The target was an mRNA interferase from Clostridia.

Target sequence: MKNNEKEPAIHRGDLFLADLGPGADGNRLLRPVLVIQNDIGNRFCDTVIVVPLTASFKAKRLLFSVLIPRGAETGLCGDHIALFSQIRTLPRSQFHPENRLGRSDANTMTQVDQAIQLSLGLSTLQKLQNRTRSRRKSS

Starting nanobody, numbered sequentially like the target: QVQLVESGGGLVQPGGSLRLSCAASRSINSNHKVGWYRQAPGKERESVASHTNEGNIYYADSVKGRFTISRDNAKNTVYLQMNSLKPEDTAVYYCTTYDFDTYEQSWGQGTQVTVSS

Computed backbone of the complex, before any changes:
């Protein structure tokens, strides 16, 4: 029998409600978060890398933001904005199945990938690597 | 803010059934995640079941196959059908809602369920 290898309950692109700590008024509120950690990390690390979401209309003014649409797949009851200026880690223990909302689709995750690269300053390296790959995709 | 009132609790023999109801003071529609928690004496509050209107349903392992959460948005009511009740199900059951627009979680006052011979 092979050693116990757990399939992660957490996948990249998943949406959860999570405790981001007290707000400005000291109240603890659950917020939607998007999982951006790769699935190797999701299986083996004690922490999960996430991006918080907000329904606030003002969040559309922020740099490095991505719209996460409402719907059956995401489990969001309204459109939300993912804030890639606020990447953070949370303990794996916060990711209970009871708080899972759903999952972002592939088109949204393409935009998420671009926002991560821009937020972390990776766009120049990505440009050099993409010259050959873009031609293959187009052809 | 949503006000929540639970009803349907009581004393029941092992193997029996109860149906809990949770009436909301405002519409509980597709903008709300709904759920049930319970707390037995000396224990931490635990999630029993939850439901988003988008079809994501959660049950604790201890209640799977015995409990069913449902909602009737037209009546602003959430239900928990509890079958095959066991003494370890004895607890105060709390209804809760989560509002995606305000991030507020509302709680009812609880209803006692006692499973005893």
């Amino acid at each position: 029998m092979k050693n116990n290898e757990k399939e992660p309950a957490i996948h990249r692109g998943d949406l959860f409600l999570a405790d981001l700590g007290p707000g400005a008024d000291g109240n603890r509120l659950l917020r939607p978060v998007l999982v951006i950690q790769n699935d190797i990390g999701n299986r083996f690390c004690d922490t999960v890398i996430v991006v918080p979401l907000t329904a606030s209309f003002k969040a559309k003014r922020l740099l490095f933001s991505v719209l996460i649409p409402r719907g059956a797949e995401t489990g969001l009851c309204g459109d939300h904005i993912a804030l890639f200026s606020q990447i953070r880690t949370l303990p794996r223990s916060q990711f209970h199945p009871e708080n899972r909302l759903g999952r972002s689709d592939a088109n949204t995750m393409t935009q998420v990938d671009q926002a991560i690269q821009l937020s972390l300053g990776l766009s120049t390296l990505q440009k050099l690597q993409n010259r050959t790959r873009s031609r293959r995709k187009s052809s | 803010q949503v006000q929540l009132v639970e009803s349907g609790g009581g004393l029941v023999q092992p193997g029996g059934s109860l149906r809990l109801s949770c009436a909301a003071s405002r519409s509980i529609n597709s903008n709300h995640k709904v759920g049930w928690y319970r707390q037995a004496p000396g224990k931490e509050r635990e999630s029993v079941a939850s439901h988003t209107n988008e079809g994501n349903i959660y049950y604790a392992d201890s209640v799977k196959g015995r409990f069913t959460i449902s909602r009737d948005n037209a009546k602003n009511t959430v239900y928990l059908q509890m079958n095959s009740l066991k003494p370890e199900d004895t607890a105060v059951y709390y209804c809760t809602t989560y509002d995606f627009d305000t991030y507020e979680q509302s709680w009812g006052q609880g209803t006692q369920v006692t499973v005893s011979s």

No binding measurements enter this account; every structure and outcome is a computed prediction.

The first step combined N29L, F100Y and E104R, and the variant was predicted to bind far worse than the starting design. No reliable binding pose emerged. Of the replaced residues, only Phe100 in CDR3 had made steady contact, lying against the target's Leu76, Cys77 and Leu101. The loss could not be assigned to one replacement, and the starting design remained the incumbent.

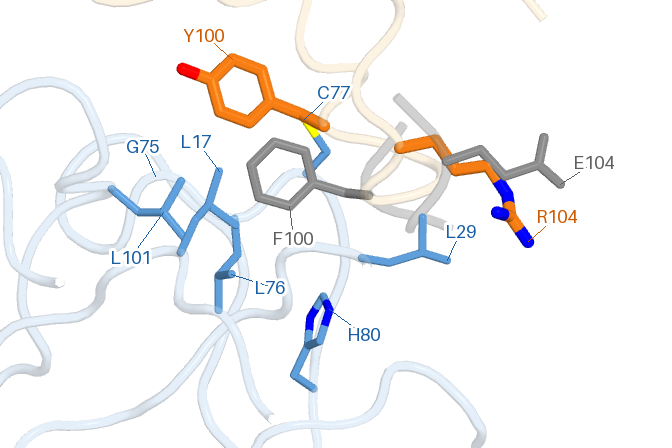
F100Y and E104R near the target's Leu76, Cys77 and Leu101, with old side chains gray, new ones orange and target residues blue. Dashes in these pictures mark polar contacts in a single prediction; the text counts only contacts that most of the models share.

Carrying T52Y, E54S and Y98V, the nanobody was probably a much weaker binder than the incumbent, and it could not be placed with confidence. In CDR2, Glu54 had rested against the target's Gly71, Ala72 and Gly75 and hydrogen-bonded to the Ala72 backbone. In CDR3, Tyr98 had covered the target's Leu17 and Leu30. Shortening both while enlarging residue 52 may have spoiled the fit.

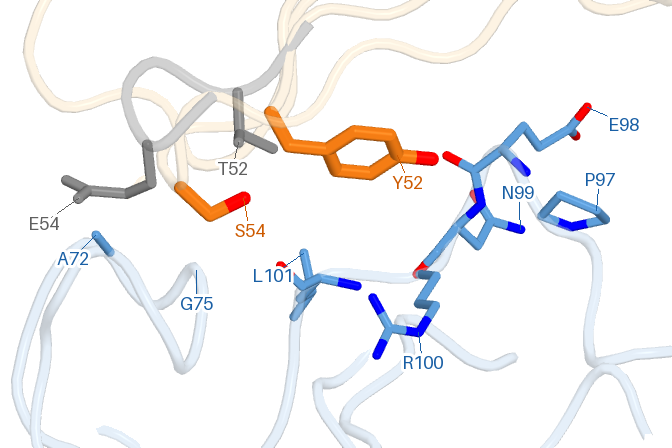
E54S and T52Y laid onto the earlier pose, near the target's Ala72, Gly75 and Leu101.

With S30V, Y58H and Y98L, the binder was predicted to underperform the incumbent by a wide margin, again without a credible pose. Its Ser30 had only grazed the target's Cys77, but Tyr58 in CDR2 had lain against the target's Pro97 and Glu98. Giving up that ring together with Tyr98 plausibly cost too much contact surface.

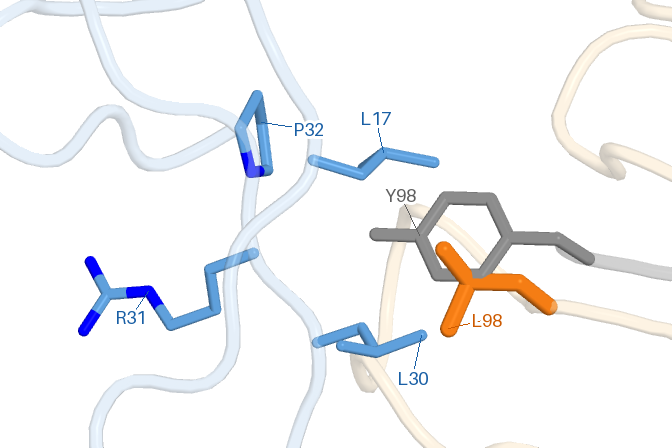
Y98L beside the target's Leu17, Leu30, Arg31 and Pro32.

The N31T variant was predicted to bind about as well as the incumbent and was not retained. Asparagine and threonine at this CDR1 position both brushed the target's Cys77, so exchanging one small polar side chain for another apparently changed little.

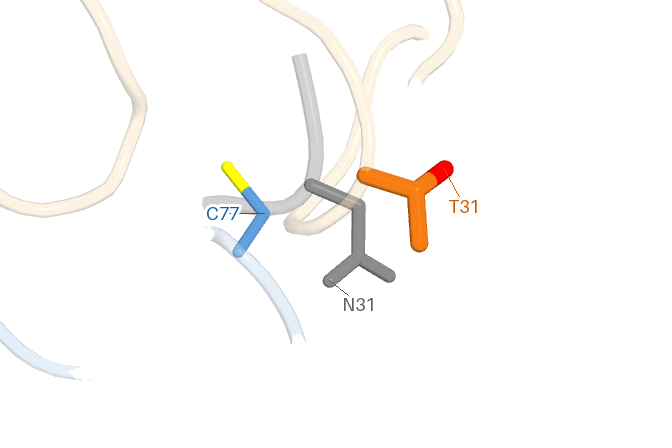
N31T beside the target's Cys77.

Bearing N56L, Y58F and Y103D, the nanobody probably bound much like the incumbent, which was kept. Leu56 traded a hydrogen bond to the target's Leu101 backbone for contact with Glu98, and Phe58 met the target's His96 instead of Pro97. Asp103 lost the tyrosine's packing against the target's Leu29, Arg31 and Pro32 but hydrogen-bonded to His80. In the shifted pose, the binder's Lys33 and Glu44 formed salt bridges to the target's Glu98 and Arg28, respectively. Gains and losses seemed to cancel.

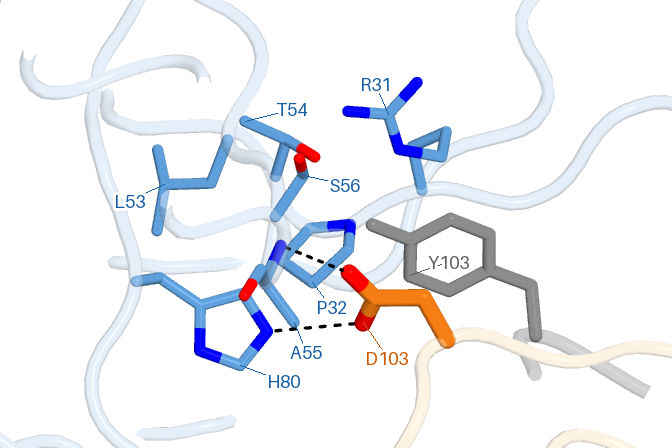
Y103D among the target's Arg31, Pro32, Ala55 and His80.

With Y98I, F100Y and E104R, all in CDR3, the binder was predicted to outperform the starting design, and it became the incumbent. Ile98 kept contact with the target's Leu17 and Leu30, as suits a hydrophobic side chain, although the hydrogen bond to the Leu30 backbone disappeared. Tyr100 exchanged the target's Leu76 and Cys77 for Leu17 while retaining Leu101, and Arg104 just reached the target's Asp25. As the pose shifted, the binder's Lys33 gained a hydrogen bond to the target's Asn99, and Tyr103 settled against the target's Leu17 and Leu30. F100Y and E104R had also appeared in the first step, so their effect apparently depended on the accompanying sequence.

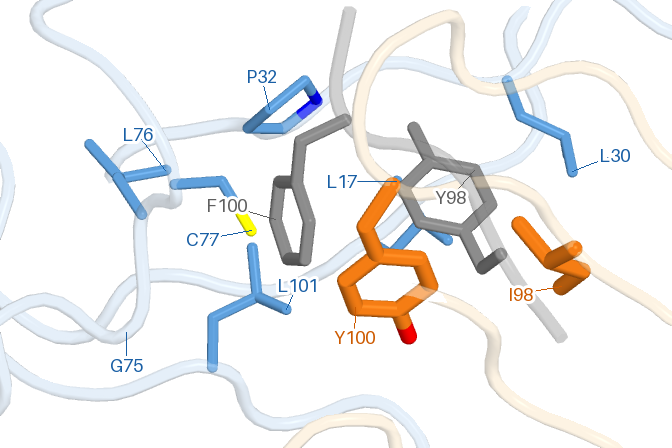
F100Y and Y98I near the target's Leu17, Leu30 and Leu101.

The variant with N53S, I98Y and Y100W was predicted to bind far worse. Ser53, like the asparagine, made only glancing contact. Tyr98 recovered its hydrogen bond to the target's Leu30 backbone, and Trp100 spread over the target's Leu17, Pro32, Leu76, Cys77 and Leu101. However, the pose moved, undoing the Lys33 bond to the target's Asn99 and the packing of Tyr103 against the target's leucines. A bulkier CDR3 may have gained local contact at the expense of the wider fit.

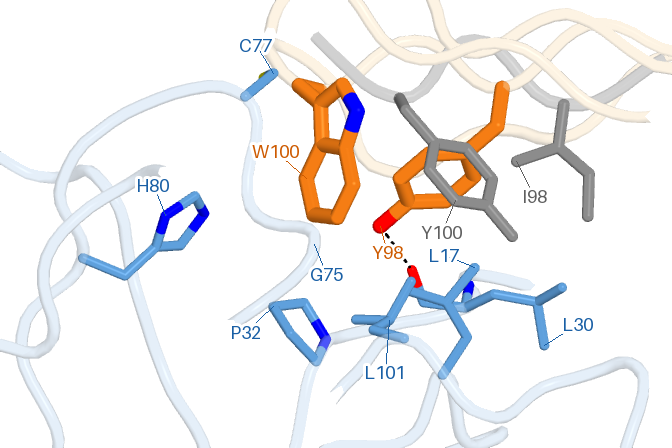
Y100W and I98Y near the target's Leu17, Pro32, Cys77 and Leu101.

Carrying T102V alone, the nanobody was probably a weaker binder than the incumbent. Thr102 in CDR3 had no steady partner, whereas valine, similar in shape but without the hydroxyl, skimmed the target's Arg31. The binder's Tyr100 also gained contact with the target's Cys77. These contacts did not explain the decline.

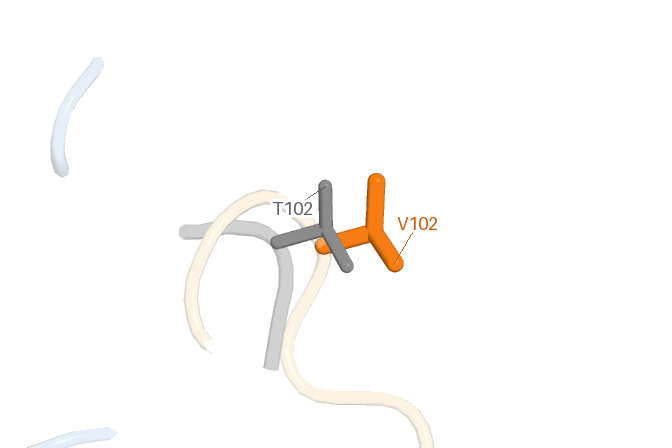
T102V, with no target residue close enough to be drawn.

With T52I, the binder was predicted to outperform the incumbent by a wide margin, and the replacement was carried forward. Threonine at this CDR2 position had scarcely reached the target's Glu98, whereas isoleucine nestled against both Glu98 and Leu101. The pose adjusted, and the binder's Asn53 and Asn56 formed hydrogen bonds to the backbones of the target's Leu101 and Arg100, respectively. Tyr100 gained the target's Cys77, although Ile98 lost Leu17. The longer nonpolar side chain probably filled a gap and seated CDR2 where its polar neighbours could bond.

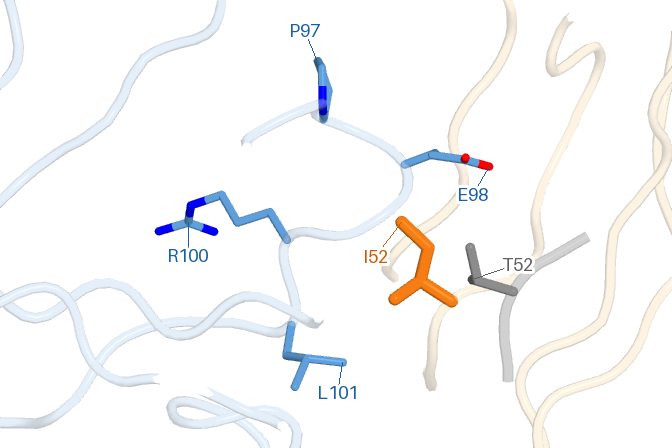
T52I beside the target's Pro97, Glu98, Arg100 and Leu101.

The Y103M variant was predicted to bind far worse and yielded no dependable pose. Tyr103 had lain against the target's Leu17 and Pro32 while hydrogen-bonding to His80. Methionine is hydrophobic but a poor hydrogen-bonding partner. Since aspartate had reached His80 in an earlier, tolerated combination, the polar group may have mattered at least as much as the ring.

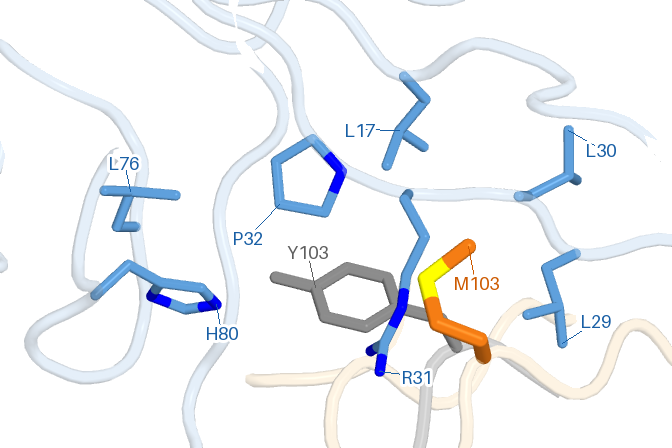
Y103M laid onto the earlier pose, near the target's Leu17, Pro32 and His80.

Bearing N31F, the nanobody was probably a weaker binder than the incumbent. Asn31 had by now settled against the target's Cys77, which phenylalanine only grazed. CDR3 gained contacts in the altered pose, but the binder's Ser47 and Ser50 lost their hydrogen bonds to the target's Glu98, and Ile52 lost its contact with that residue. Unlike the smaller threonine tried earlier, the ring seemed to displace the binder.

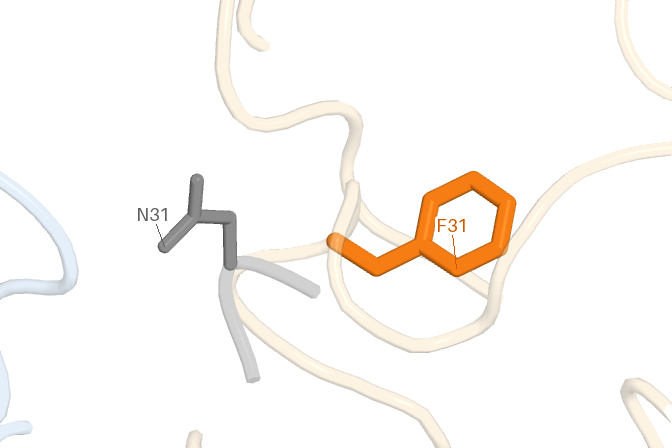
N31F with the old binder laid onto the new pose and no target residue close enough to be drawn.

With S30A, I52L and Y100N, the binder was predicted to fall far short of the incumbent, and its placement was uncertain. Ser30 was peripheral, but Ile52 had fitted against the target's Glu98 and Leu101, and Tyr100 against Leu17, Cys77 and Leu101. Leucine branches differently from isoleucine, and asparagine is small and polar, so either could have weakened this largely nonpolar contact.

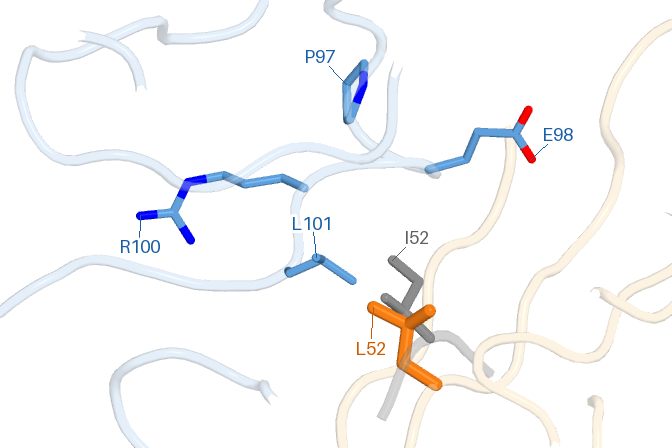
I52L laid onto the earlier pose, near the target's Glu98 and Leu101.

The variant with N29L, T102V and Q105R was predicted to bind better and became the incumbent. Residue 29 in CDR1 still had no steady partner, while residues 102 and 105 in CDR3 still skimmed the target's Arg31 and Leu30, respectively. The target's Leu17 merely passed from the binder's Tyr100 to Ile98. The contacts thus left the gain unexplained. T102V had been unfavorable alone and N29L had belonged to an unfavorable combination, so neither could be considered generally helpful.

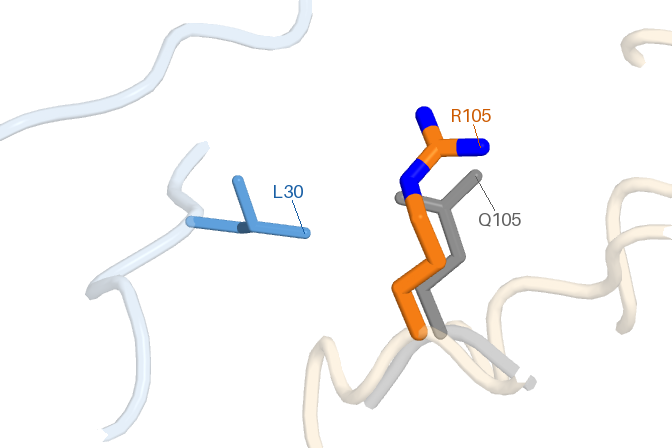
Q105R beside the target's Leu30.

Carrying R105M, the nanobody was probably a much weaker binder, with no trustworthy pose. Arg105 had made only slight contact with the target's Leu30, too little to explain the loss. Glutamine had also supported a pose here, which suggested that this position preferred a polar side chain.

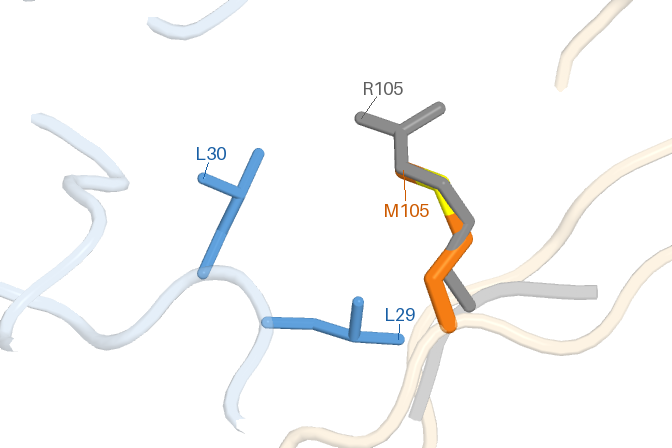
R105M near the target's Leu29 and Leu30.

With S50H, Y58H and R104L, the binder was predicted to underperform the incumbent severely and could not be positioned reliably. Ser50 in CDR2 had hydrogen-bonded to the target's Glu98, while Tyr58 had bonded to His96 and lain along His96, Pro97 and Glu98. Arg104 had only brushed the target's Asn27. The histidines may have disrupted the close fit around Glu98, although neither was tested alone.

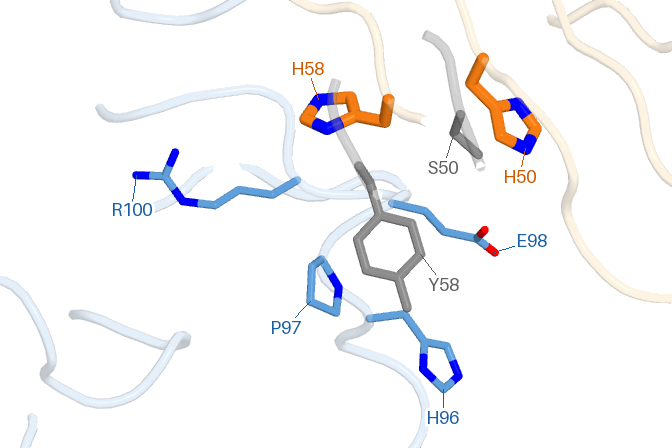
Y58H and S50H beside the target's His96, Pro97 and Glu98.

The variant with I52N, N53S and V102W was predicted to bind far worse. Asn52 lost the isoleucine's contact with the target's Glu98, and Ser53 failed to reproduce the asparagine's hydrogen bonds to the backbones of the target's Gly75 and Leu101. Trp102, despite its size, still only skimmed the target's Arg31. The binder's Ser50 and Asn56 also lost their hydrogen bonds, suggesting that the CDR2 contacts depended on one another.

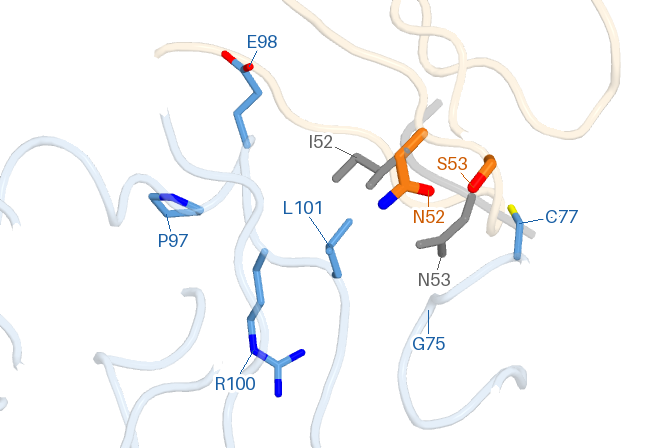
I52N and N53S near the target's Gly75, Cys77, Glu98 and Leu101.

Bearing K33Q, S50N and R105F, the nanobody was probably far weaker than the incumbent, and no convincing pose was found. Lys33 in CDR1 had formed a salt bridge with the target's Glu98 and hydrogen bonds to its backbone and to Asn99. Neutral glutamine could not supply that charge pairing. The variant also altered Ser50, another partner of Glu98, and again made residue 105 nonpolar, so several causes were plausible.

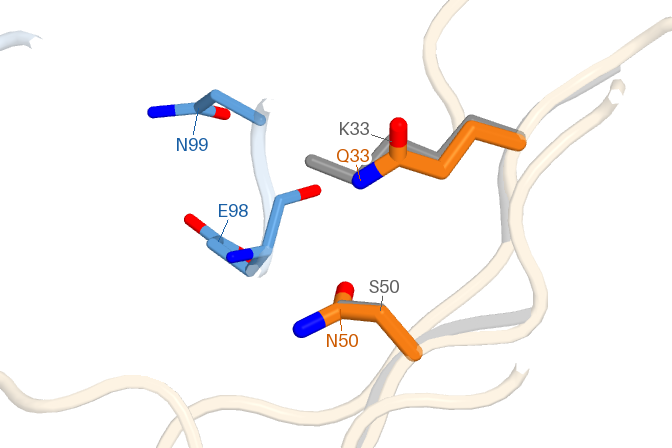
K33Q and S50N laid onto the earlier pose, beside the target's Glu98 and Asn99.

With Y100E, Y103V and R104N, the binder was predicted to underperform the incumbent greatly, without a well-defined pose. Glutamate introduced a charge where Tyr100 had met the target's Cys77 and Leu101. Valine was probably too short to cover the target's Leu17, Leu30 and Pro32 as Tyr103 had, and it could not hydrogen-bond to His80. These changes seemed likelier causes than the loss of the peripheral Arg104.

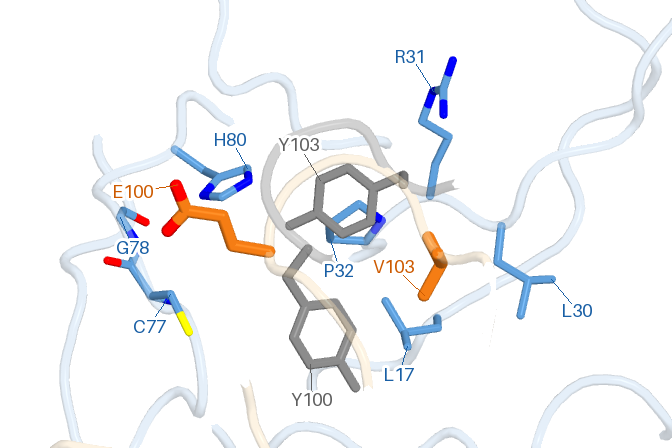
Y103V and Y100E near the target's Leu17, Pro32, Cys77 and His80.

The best design overall carried N29L, T52I, Y98I, F100Y, T102V, E104R and Q105R. Its interface was modelled with confidence, and it was predicted to bind far better than the starting nanobody.

Final sequence: QVQLVESGGGLVQPGGSLRLSCAASRSILSNHKVGWYRQAPGKERESVASHINEGNIYYADSVKGRFTISRDNAKNTVYLQMNSLKPEDTAVYYCTTIDYDVYRRSWGQGTQVTVSS

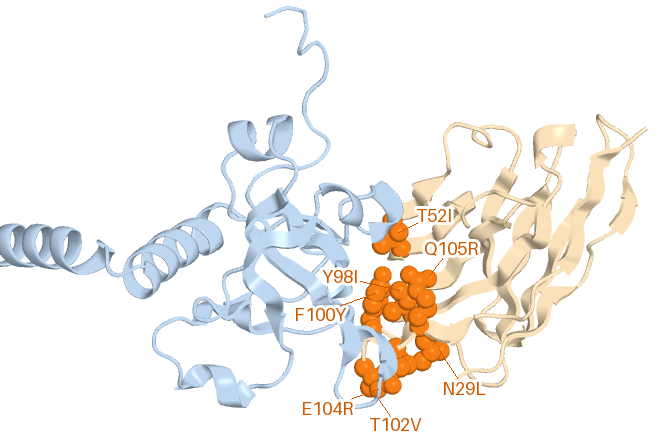
The final complex, with the target pale blue, the binder pale orange and side chains that differ from the start as orange spheres.

The predictions favored a binder that surrounded the target's Glu98, with a positive charge at position 33 and hydroxyl groups from Ser50 and the framework residues Tyr37 and Ser47. Beside these, they favored isoleucine at 52, the clearest single gain, asparagines at 53 and 56 to bond with the target's backbone, and tyrosine at 58 along the target's His96 and Pro97. In CDR3, the preferred arrangement placed Ile98 against the target's Leu17, Tyr100 against Cys77 and Leu101, and Tyr103 over Leu17, Leu30 and Pro32 with a hydrogen bond to His80.

On the binder, the predictions argued against a bulky ring at 31 and against methionine at 103 or 105, where arginine served best despite its slight contact. Less certainly, because the replacements came in groups, they disfavored larger residues at 50, loss of the charge at 33, histidine at 58, departures from Ile52 or Asn53, and tryptophan or nonaromatic polar residues at 100.